The binder covers a mostly helical surface of a PIN domain-containing protein from an unclassified Actinomycetota bacterium. Acidic side chains lie there alongside aromatic, basic and small nonpolar ones. The binder is a nanobody, which reaches this surface mainly through its CDR3 loop, with CDR1 at one edge.

Target sequence: MIFIDTNIFLRYFEREDELVYRKTERLFTEIVNGNVTGISTSLVIAEVIWVLKKFYSWDKEEICNNIELILKTPNIRFKERSILIEAINLYREKNINFIDAYNYFFMRANGIDEIYSFDRDFDELPDIKRLEP

Starting nanobody: QVQLVESGGGLVQAGGSLRLSCAASGRTFSLMTMAWFRQAPGKEREFVAAVFSNGSTEYADSVKGRFTISRDNAKNTVFLQMNSLKPEDTAVYYCAARRIYRKIFPESRFSYWGQGTQVTVSS

Co-folded model of the target and the binder:
């Protein structure tokens, strides 16, 4: 089992260097075929989303669709896959950033219903209470 | 590894119709973007149509309203229904695939290609 870092996803999505792209494409083909088992983290996913949005100016639809494809790719493991799927769906449908969407579903998955935050976006989310110090 | 095999090309009179098929082998067809390109003699290969994993489609302006792309994930097959054909549609039609969702379609952005099928539209 091999960890997949942020730049592997980014080099695959932004084909700035054809040779590097072909290396990443071969890796994902080996993963899909079951010859390599990858693992990655919610932090890597969040970084990919941020870079695609802020640095490469991808629109939300393209970001969300490609993150869904990663999460559906066989033999790439994520310990928090269910949280990530829910977070991507919320990020797609609401005016909320991905990190806040992730934190909301992390709270739901862990039975946490109160959050200290100055971000009023949480007031729009069901079954949690935003507190200010 | 993805292999793509086109079929359904042939000779047709202007105003007629053809339906192209592309059979895909390999795993994860349902996650791929499938596309048709074409290349007329002496010209560069150009984008015709795409269908994404979520079922949404994009078309080149020259074929909008005349061509329809569709997919059957159960049969690992993509189709191009070509109606109201014109002599300028004469080309070799290629099936292509890639694993990313983008609304830009240069041929260099597709990793897998079929052998092509000839479509000839007589006047």
């Amino acid at each position: 089992m091999i960890f997949i870092d942020t730049n592997i996803f980014l080099r695959y999505f932004e084909r700035e260097d054809e040779l590097v792209y072909r290396k990443t494409e071969r890796l994902f083909t080996e993963i899909v075929n079951g010859n390599v088992t990858g693992i990655s983290t919610s932090l890597v996913i969040a970084e990919v989303i941020w870079v695609l949005k802020k640095f490469y100016s991808w629109d939300k639809e393209e970001i969300c669709n490609n993150i869904e494809l990663i999460l559906k790719t066989p033999n790439i493991r994520f310990k928090e896959r269910s949280i990530l799927i829910e977070a991507i769906n919320l990020y797609r449908e609401k005016n909320i950033n991905f990190i806040d969407a992730y934190n909301y579903f992390f709270m739901r998955a862990n039975g946490i219903d109160e959050i200290y935050s100055f971000d009023r976006d949480f007031d729009e989310l069901p079954d949690i209470k935003r507190l200010e110090p | 590894q993805v292999q793509l095999v086109e079929s359904g090309g042939g000779l047709v009179q202007a105003g007629g119709s053809l339906r192209l098929s592309c059979a895909a082998s390999g795993r994860t067809f349902s996650l791929m973007t499938m596309a048709w390109f074409r290349q007329a003699p002496g010209k560069e290969r150009e984008f015709v149509a795409a269908v994404f994993s979520n079922g949404s489609t994009e078309y080149a302006d020259s074929v909008k309203g005349r061509f329809t792309i569709s997919r059957d994930n159960a049969k690992n097959t993509v189709f191009l229904q070509m109606n109201s054909l014109k002599p300028e549609d004469t080309a070799v039609y290629y099936c292509a695939a890639r694993r990313i969702y983008r609304k830009i379609f240069p041929e260099s952005r597709f990793s897998y290609w079929g052998q092509g099928t000839q479509v000839t539209v007589s006047s």

Every structure and binding outcome here is computed, not measured. Residues are numbered sequentially along each chain, without an antibody numbering scheme. Each design makes replacements in the baseline, the best nanobody so far, and is compared with it.

## Design 1

p.Tyr101Arg probably impairs binding severely, as predicted. The binder's Tyr101 hydrogen-bonds to target Glu61, rests against Glu61, Glu62 and Asn65, and reaches Asn66 through a backbone hydrogen bond. Arginine might seem suited to these acidic neighbours, yet the complex cannot be modelled reliably. A flat ring may matter more here than a complementary charge.

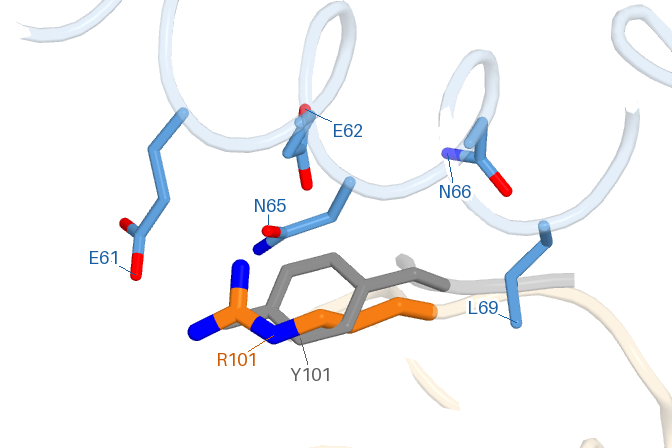
p.Tyr101Arg laid onto the baseline pose near Glu61, Glu62, Asn65 and Asn66, with the old side chain gray, the new one orange and target residues blue. Only one of the repeated predictions is pictured each time, with dashes for its possible hydrogen bonds; the text goes by what most predictions agree on, which may be fewer bonds.

## Design 2

When p.Leu31Thr + p.Asn54Tyr + p.Lys103Arg is applied, predicted contact with the target should weaken sharply. In the baseline, Leu31 leans on target Leu69 and Lys72, Asn54 grazes target Asn65, and Lys103 forms a salt bridge with target Glu61. No dependable pose emerges, so the blame cannot be assigned.

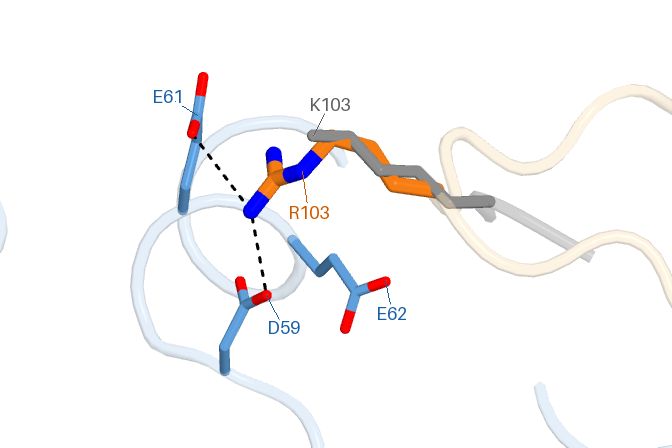
p.Lys103Arg beside target Asp59, Glu61 and Glu62.

## Design 3

The thing to know about p.Ser111Leu is that it leaves the predicted interaction about the same. Leucine stays against target Glu25 but lacks the hydroxyl that bonds to target Tyr21. The binder's Arg99 gains a hydrogen bond to target Thr29, which may offset the loss. Ser111 stays.

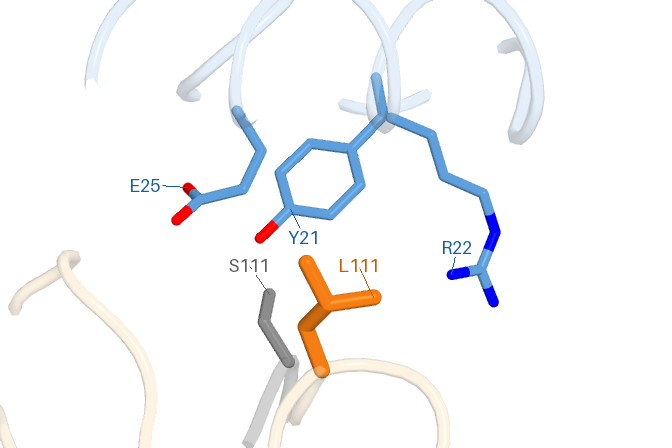
p.Ser111Leu with target Tyr21, Arg22 and Glu25.

## Design 4

p.Ile100Leu + p.Tyr101Lys is predicted to impair binding greatly. The binder's Ile100 normally sits against target Tyr12 and Phe13, but this design finds no trustworthy pose. Swapping the ring at 101 for a flexible cation echoes Design 1, although the leucine could also contribute.

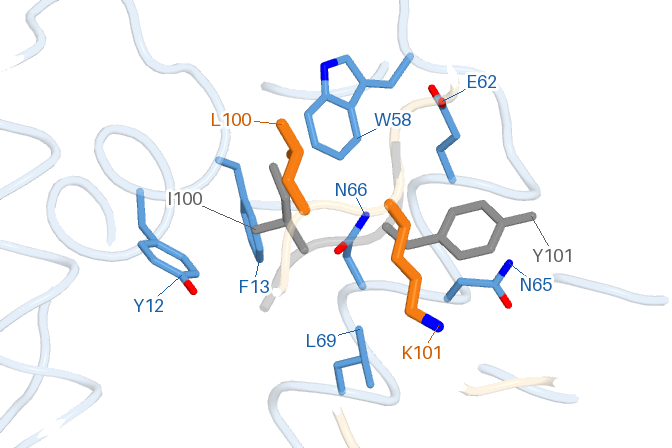
p.Ile100Leu + p.Tyr101Lys laid onto the baseline pose near target Tyr12, Phe13, Glu62 and Asn65.

## Design 5

With p.Thr28Gly + p.Ser30Phe, modelled contact with the target should strengthen. The binder's Thr28 lies against target Val32 and Pro74, whereas glycine only brushes Val32. Phe30 lightly meets target Lys72 and Pro74, where serine has no steady contact.

Elsewhere, the binder's Arg27 settles against target Asn33, Arg99 engages target Thr29, and Leu31 leaves target Leu69. Perhaps flexible glycine and the new ring together let CDR1 reseat itself. Both replacements enter the baseline.

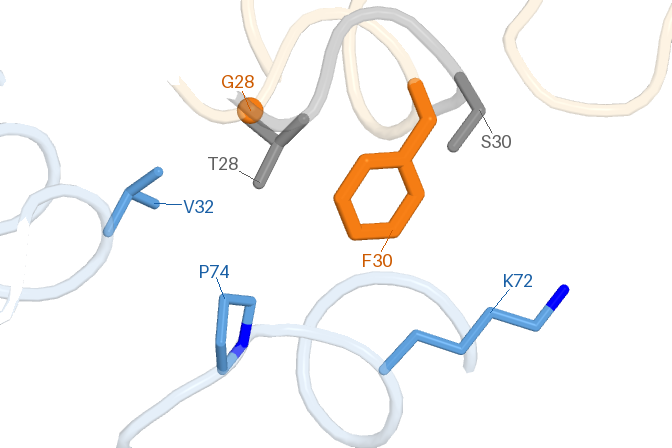
p.Thr28Gly + p.Ser30Phe beside target Val32, Lys72 and Pro74.

## Design 6

What matters about p.Ser111Asp is that it strengthens the predicted interaction. Aspartate keeps serine's hydrogen bond to target Tyr21, lies against that residue and adds a salt bridge to target Arg15. The binder's Arg99 gains hydrogen bonds to target Tyr12 and the Glu25 backbone, though some packing by Arg99 and Tyr112 is lost.

The new charge pair, which neither serine nor leucine can offer, seems to outweigh repulsion from nearby target Glu25. Asp111 is carried forward.

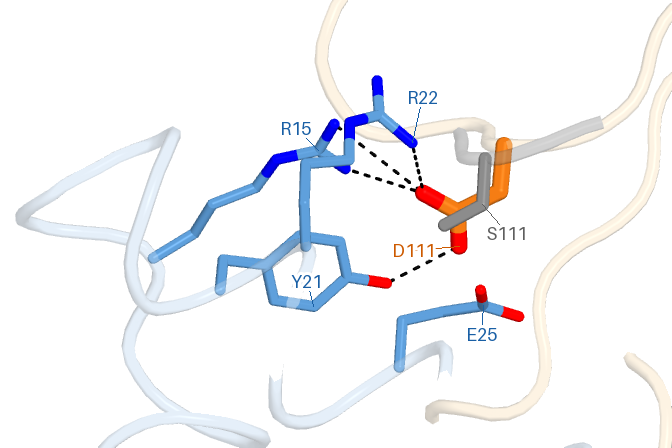
p.Ser111Asp among target Arg15, Tyr21, Arg22 and Glu25.

## Design 7

p.Phe30Asp + p.Met32Leu + p.Arg99Trp probably impairs binding badly, according to the prediction. Tryptophan rests on target Tyr12 and Val32 and still hydrogen-bonds to Thr29, but it cannot make arginine's salt bridge to Glu25. Asp30 gives up phenylalanine's light contacts, and binder position 32 has no steady contact either way. The lost salt bridge is a plausible cause, but is not isolated.

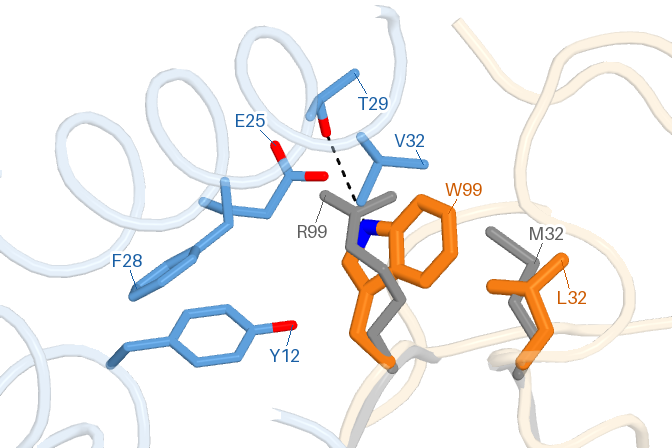
p.Arg99Trp and p.Met32Leu with target Tyr12, Glu25, Thr29 and Val32.

## Design 8

When p.Ser53Ala is applied, predicted contact should persist essentially unchanged. Both side chains just skim target Leu69, suggesting that this CDR2 hydroxyl does little at the interface. The baseline stands.

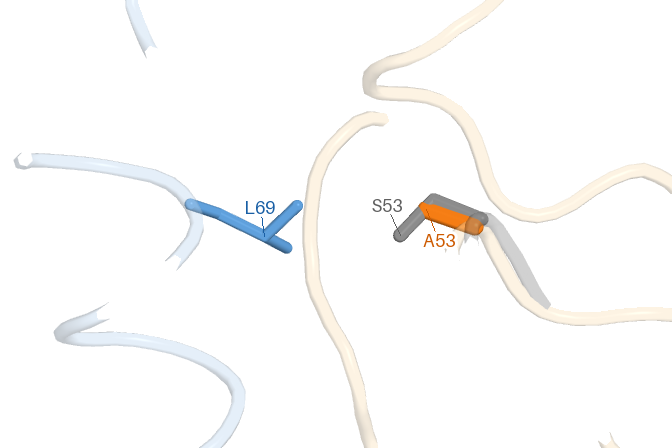
p.Ser53Ala next to target Leu69.

## Design 9

The point about p.Tyr101His + p.Arg109His is that it leaves the predicted interaction roughly as it is. His101 keeps tyrosine's contacts with target Asn65 and Asn66 but drops those with Glu61 and Glu62, and the binder's Lys103 loses its salt bridge. His109 stays against target Arg15 and adds a backbone hydrogen bond.

Histidine's tolerance at 101 fits a preference for a flat ring, though His109 may be compensating. Neither is kept.

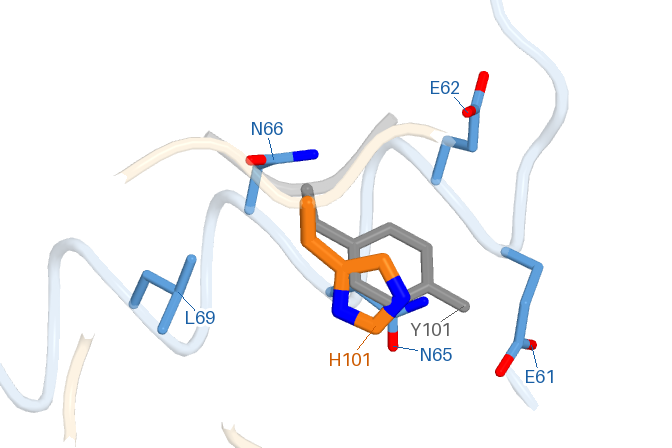
p.Tyr101His near target Glu61, Glu62, Asn65 and Asn66.

## Design 10

p.Leu31Phe is expected to impair binding heavily. The binder's Leu31 now lies against target Lys72 and Thr73, and phenylalanine extends this to Pro74. However, the binder's Arg99 loses its hydrogen bonds to target Tyr12 and the Glu25 backbone. The larger ring may nudge the nanobody out of position, so extra local contact can carry a cost elsewhere.

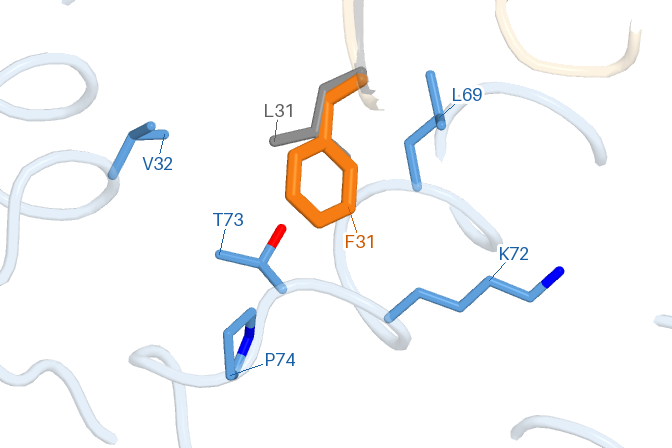
p.Leu31Phe beside target Lys72, Thr73 and Pro74.

## Design 11

With p.Leu31Met + p.Asn54Asp + p.Tyr112Arg, modelled contact should weaken. Met31 holds target Thr73 but loses Lys72, and Asp54 no longer brushes target Asn65. Arg112 turns tyrosine's hydrogen bond with target Glu25 into a salt bridge and keeps the bond to Thr29. That new charge pair does not rescue the combination, and individual effects remain unknown.

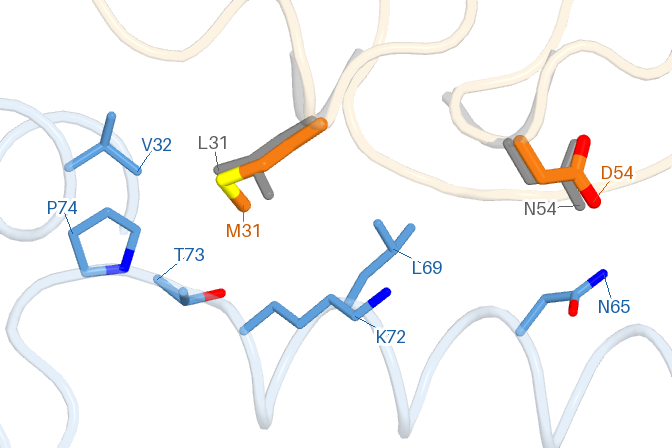
p.Leu31Met and p.Asn54Asp with target Asn65, Lys72 and Thr73.

## Design 12

The thing to know about p.Arg27Tyr + p.Leu31Glu + p.Tyr101Ser is that it greatly weakens the predicted interaction. It replaces the arginine that bonds to the backbone of target Asn33, puts a charge where leucine nestles, and removes the ring beside target Asn65. The resulting pose is too uncertain to say which matters most.

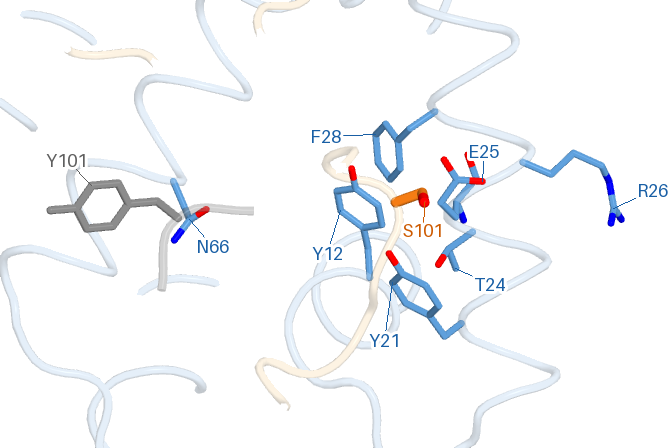
p.Tyr101Ser laid onto the baseline pose, with target Tyr12, Tyr21, Glu25 and Asn66 among the residues drawn.

## Design 13

p.Arg102Ser + p.Arg109Ser probably causes a large fall in predicted binding. The binder's Arg102 forms salt bridges with target Glu14 and Glu62 and lies against Trp58, while Arg109 rests on target Arg15. The serines retain only glancing contacts, and the binder's Arg99 and Lys103 also lose hydrogen bonds. Serine seems too short for either site and lacks the charge that suits 102, but the effects cannot be separated.

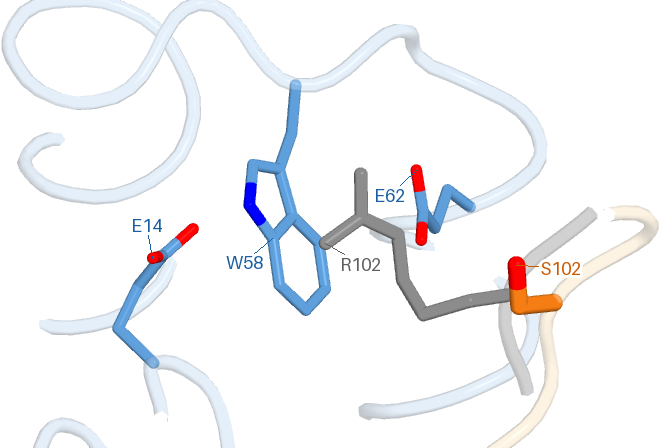
p.Arg102Ser with target Glu14, Trp58 and Glu62.

## Design 14

When p.Ser53Ala + p.Glu58Asn + p.Pro106Asp is applied, predicted contact should strengthen. Ala53 still skims target Leu69, binder positions 58 and 106 have no steady contact before or after, and the binder's Ile100 loses target Phe13. These contacts do not explain the gain. Since alanine alone is neutral, the other replacements or the combination may act indirectly, perhaps through loop shape. All three join the baseline.

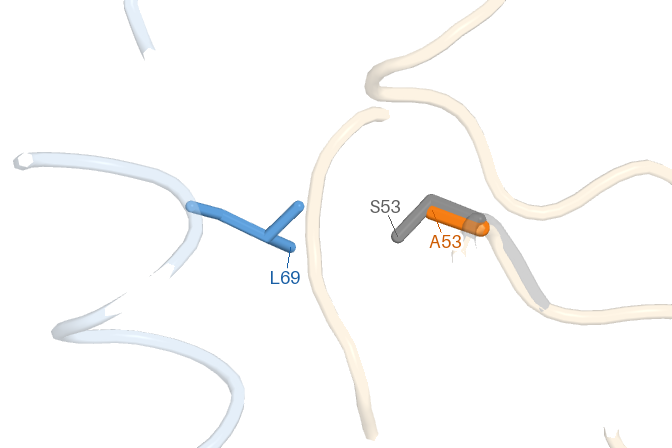
p.Ser53Ala beside target Leu69.

## Design 15

What stands out about p.Arg99Ile is that it weakens the predicted interaction. Arginine forms a salt bridge with target Glu25 and hydrogen-bonds to its backbone, to Tyr12 and to Thr29. Isoleucine manages only a backbone hydrogen bond with Tyr12, while the binder's Ile100 shifts from target Tyr12 to Phe13. This lone replacement suggests that the site needs arginine's reach and charged, hydrogen-bonding tip.

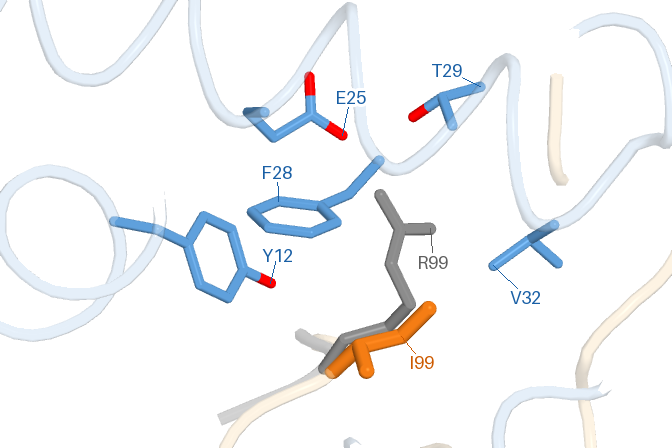
p.Arg99Ile among target Tyr12, Glu25 and Thr29.

## Design 16

p.Ser108Gln probably makes no real difference to predicted binding. Either residue links to target Arg15 through a backbone hydrogen bond, which may explain why the side chain matters little. Ser108 stays.

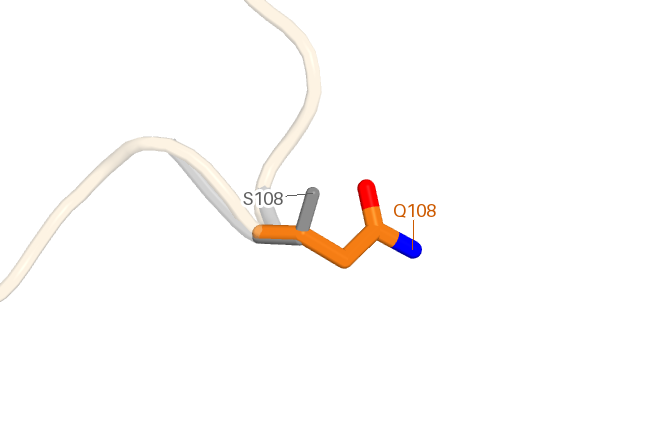
p.Ser108Gln, with no target residue close enough to be drawn.

## Design 17

With p.Leu31Glu + p.Arg99Tyr + p.Phe110Leu, modelled contact should weaken drastically. The baseline's Phe110 only grazes target Arg15, whereas Leu31 and Arg99 have substantial contacts and are sensitive even when replaced alone. They are the likelier culprits, though no reliable pose is available to check.

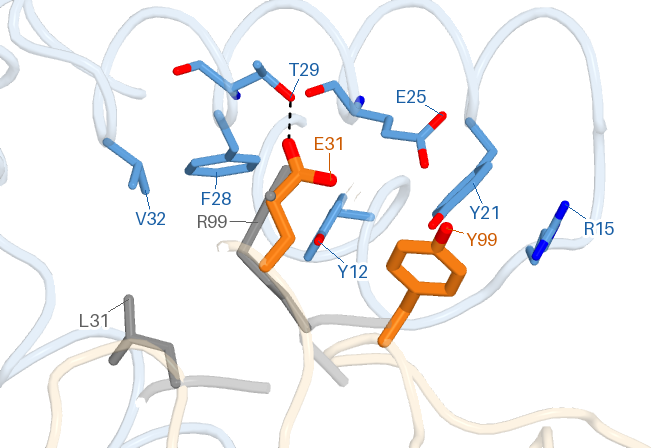
p.Arg99Tyr and p.Leu31Glu with target Tyr12, Glu25, Thr29 and Val32.

## What the target asks of a binder

Design 14 is the best overall and is predicted to bind far better than the starting nanobody. It carries p.Thr28Gly + p.Ser30Phe + p.Ser53Ala + p.Glu58Asn + p.Pro106Asp + p.Ser111Asp.

Final nanobody: QVQLVESGGGLVQAGGSLRLSCAASGRGFFLMTMAWFRQAPGKEREFVAAVFANGSTNYADSVKGRFTISRDNAKNTVFLQMNSLKPEDTAVYYCAARRIYRKIFDESRFDYWGQGTQVTVSS

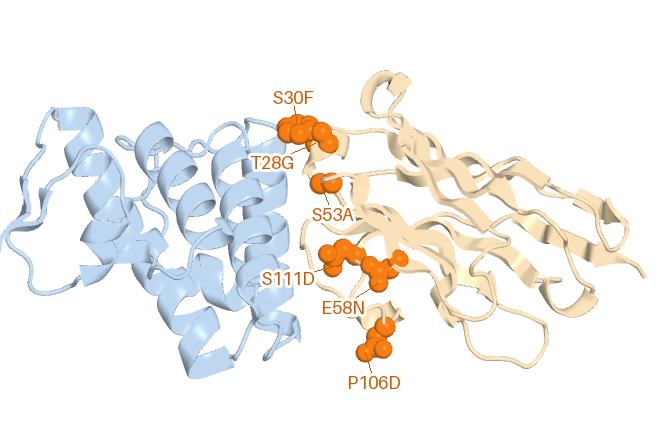
The final complex, with the target pale blue, the binder pale orange and side chains that differ from the start as orange spheres.

The predictions favor a CDR3 whose charges match the target locally. Binder Arg99 pairs with target Glu25, Arg102 with Glu14 and Glu62, and Lys103 with Glu61. Binder Asp111, the only lone replacement to bring a gain, supplies the opposite charge for target Arg15 and, in the final model, Arg22.

Among these charges, the models favor a flat ring at binder position 101, against target Asn65. Binder Ile100 rests on target Tyr12 and Tyr21, and Tyr112 hydrogen-bonds to target Glu25 and Thr29, though neither is tested alone. In CDR1, the favored arrangement has Arg27 at target Asn33, Gly28 together with Phe30, and a medium-sized leucine at 31 against target Lys72 and Thr73. Binder positions 53 and 108 tolerate the replacements tried.

The predictions argue against a bulky ring at 31, a nonpolar side chain at 99, and shortening the arginines at 102 and 109 together. They also disfavor trading the ring at 101 for a flexible cation, however acidic its neighbours look.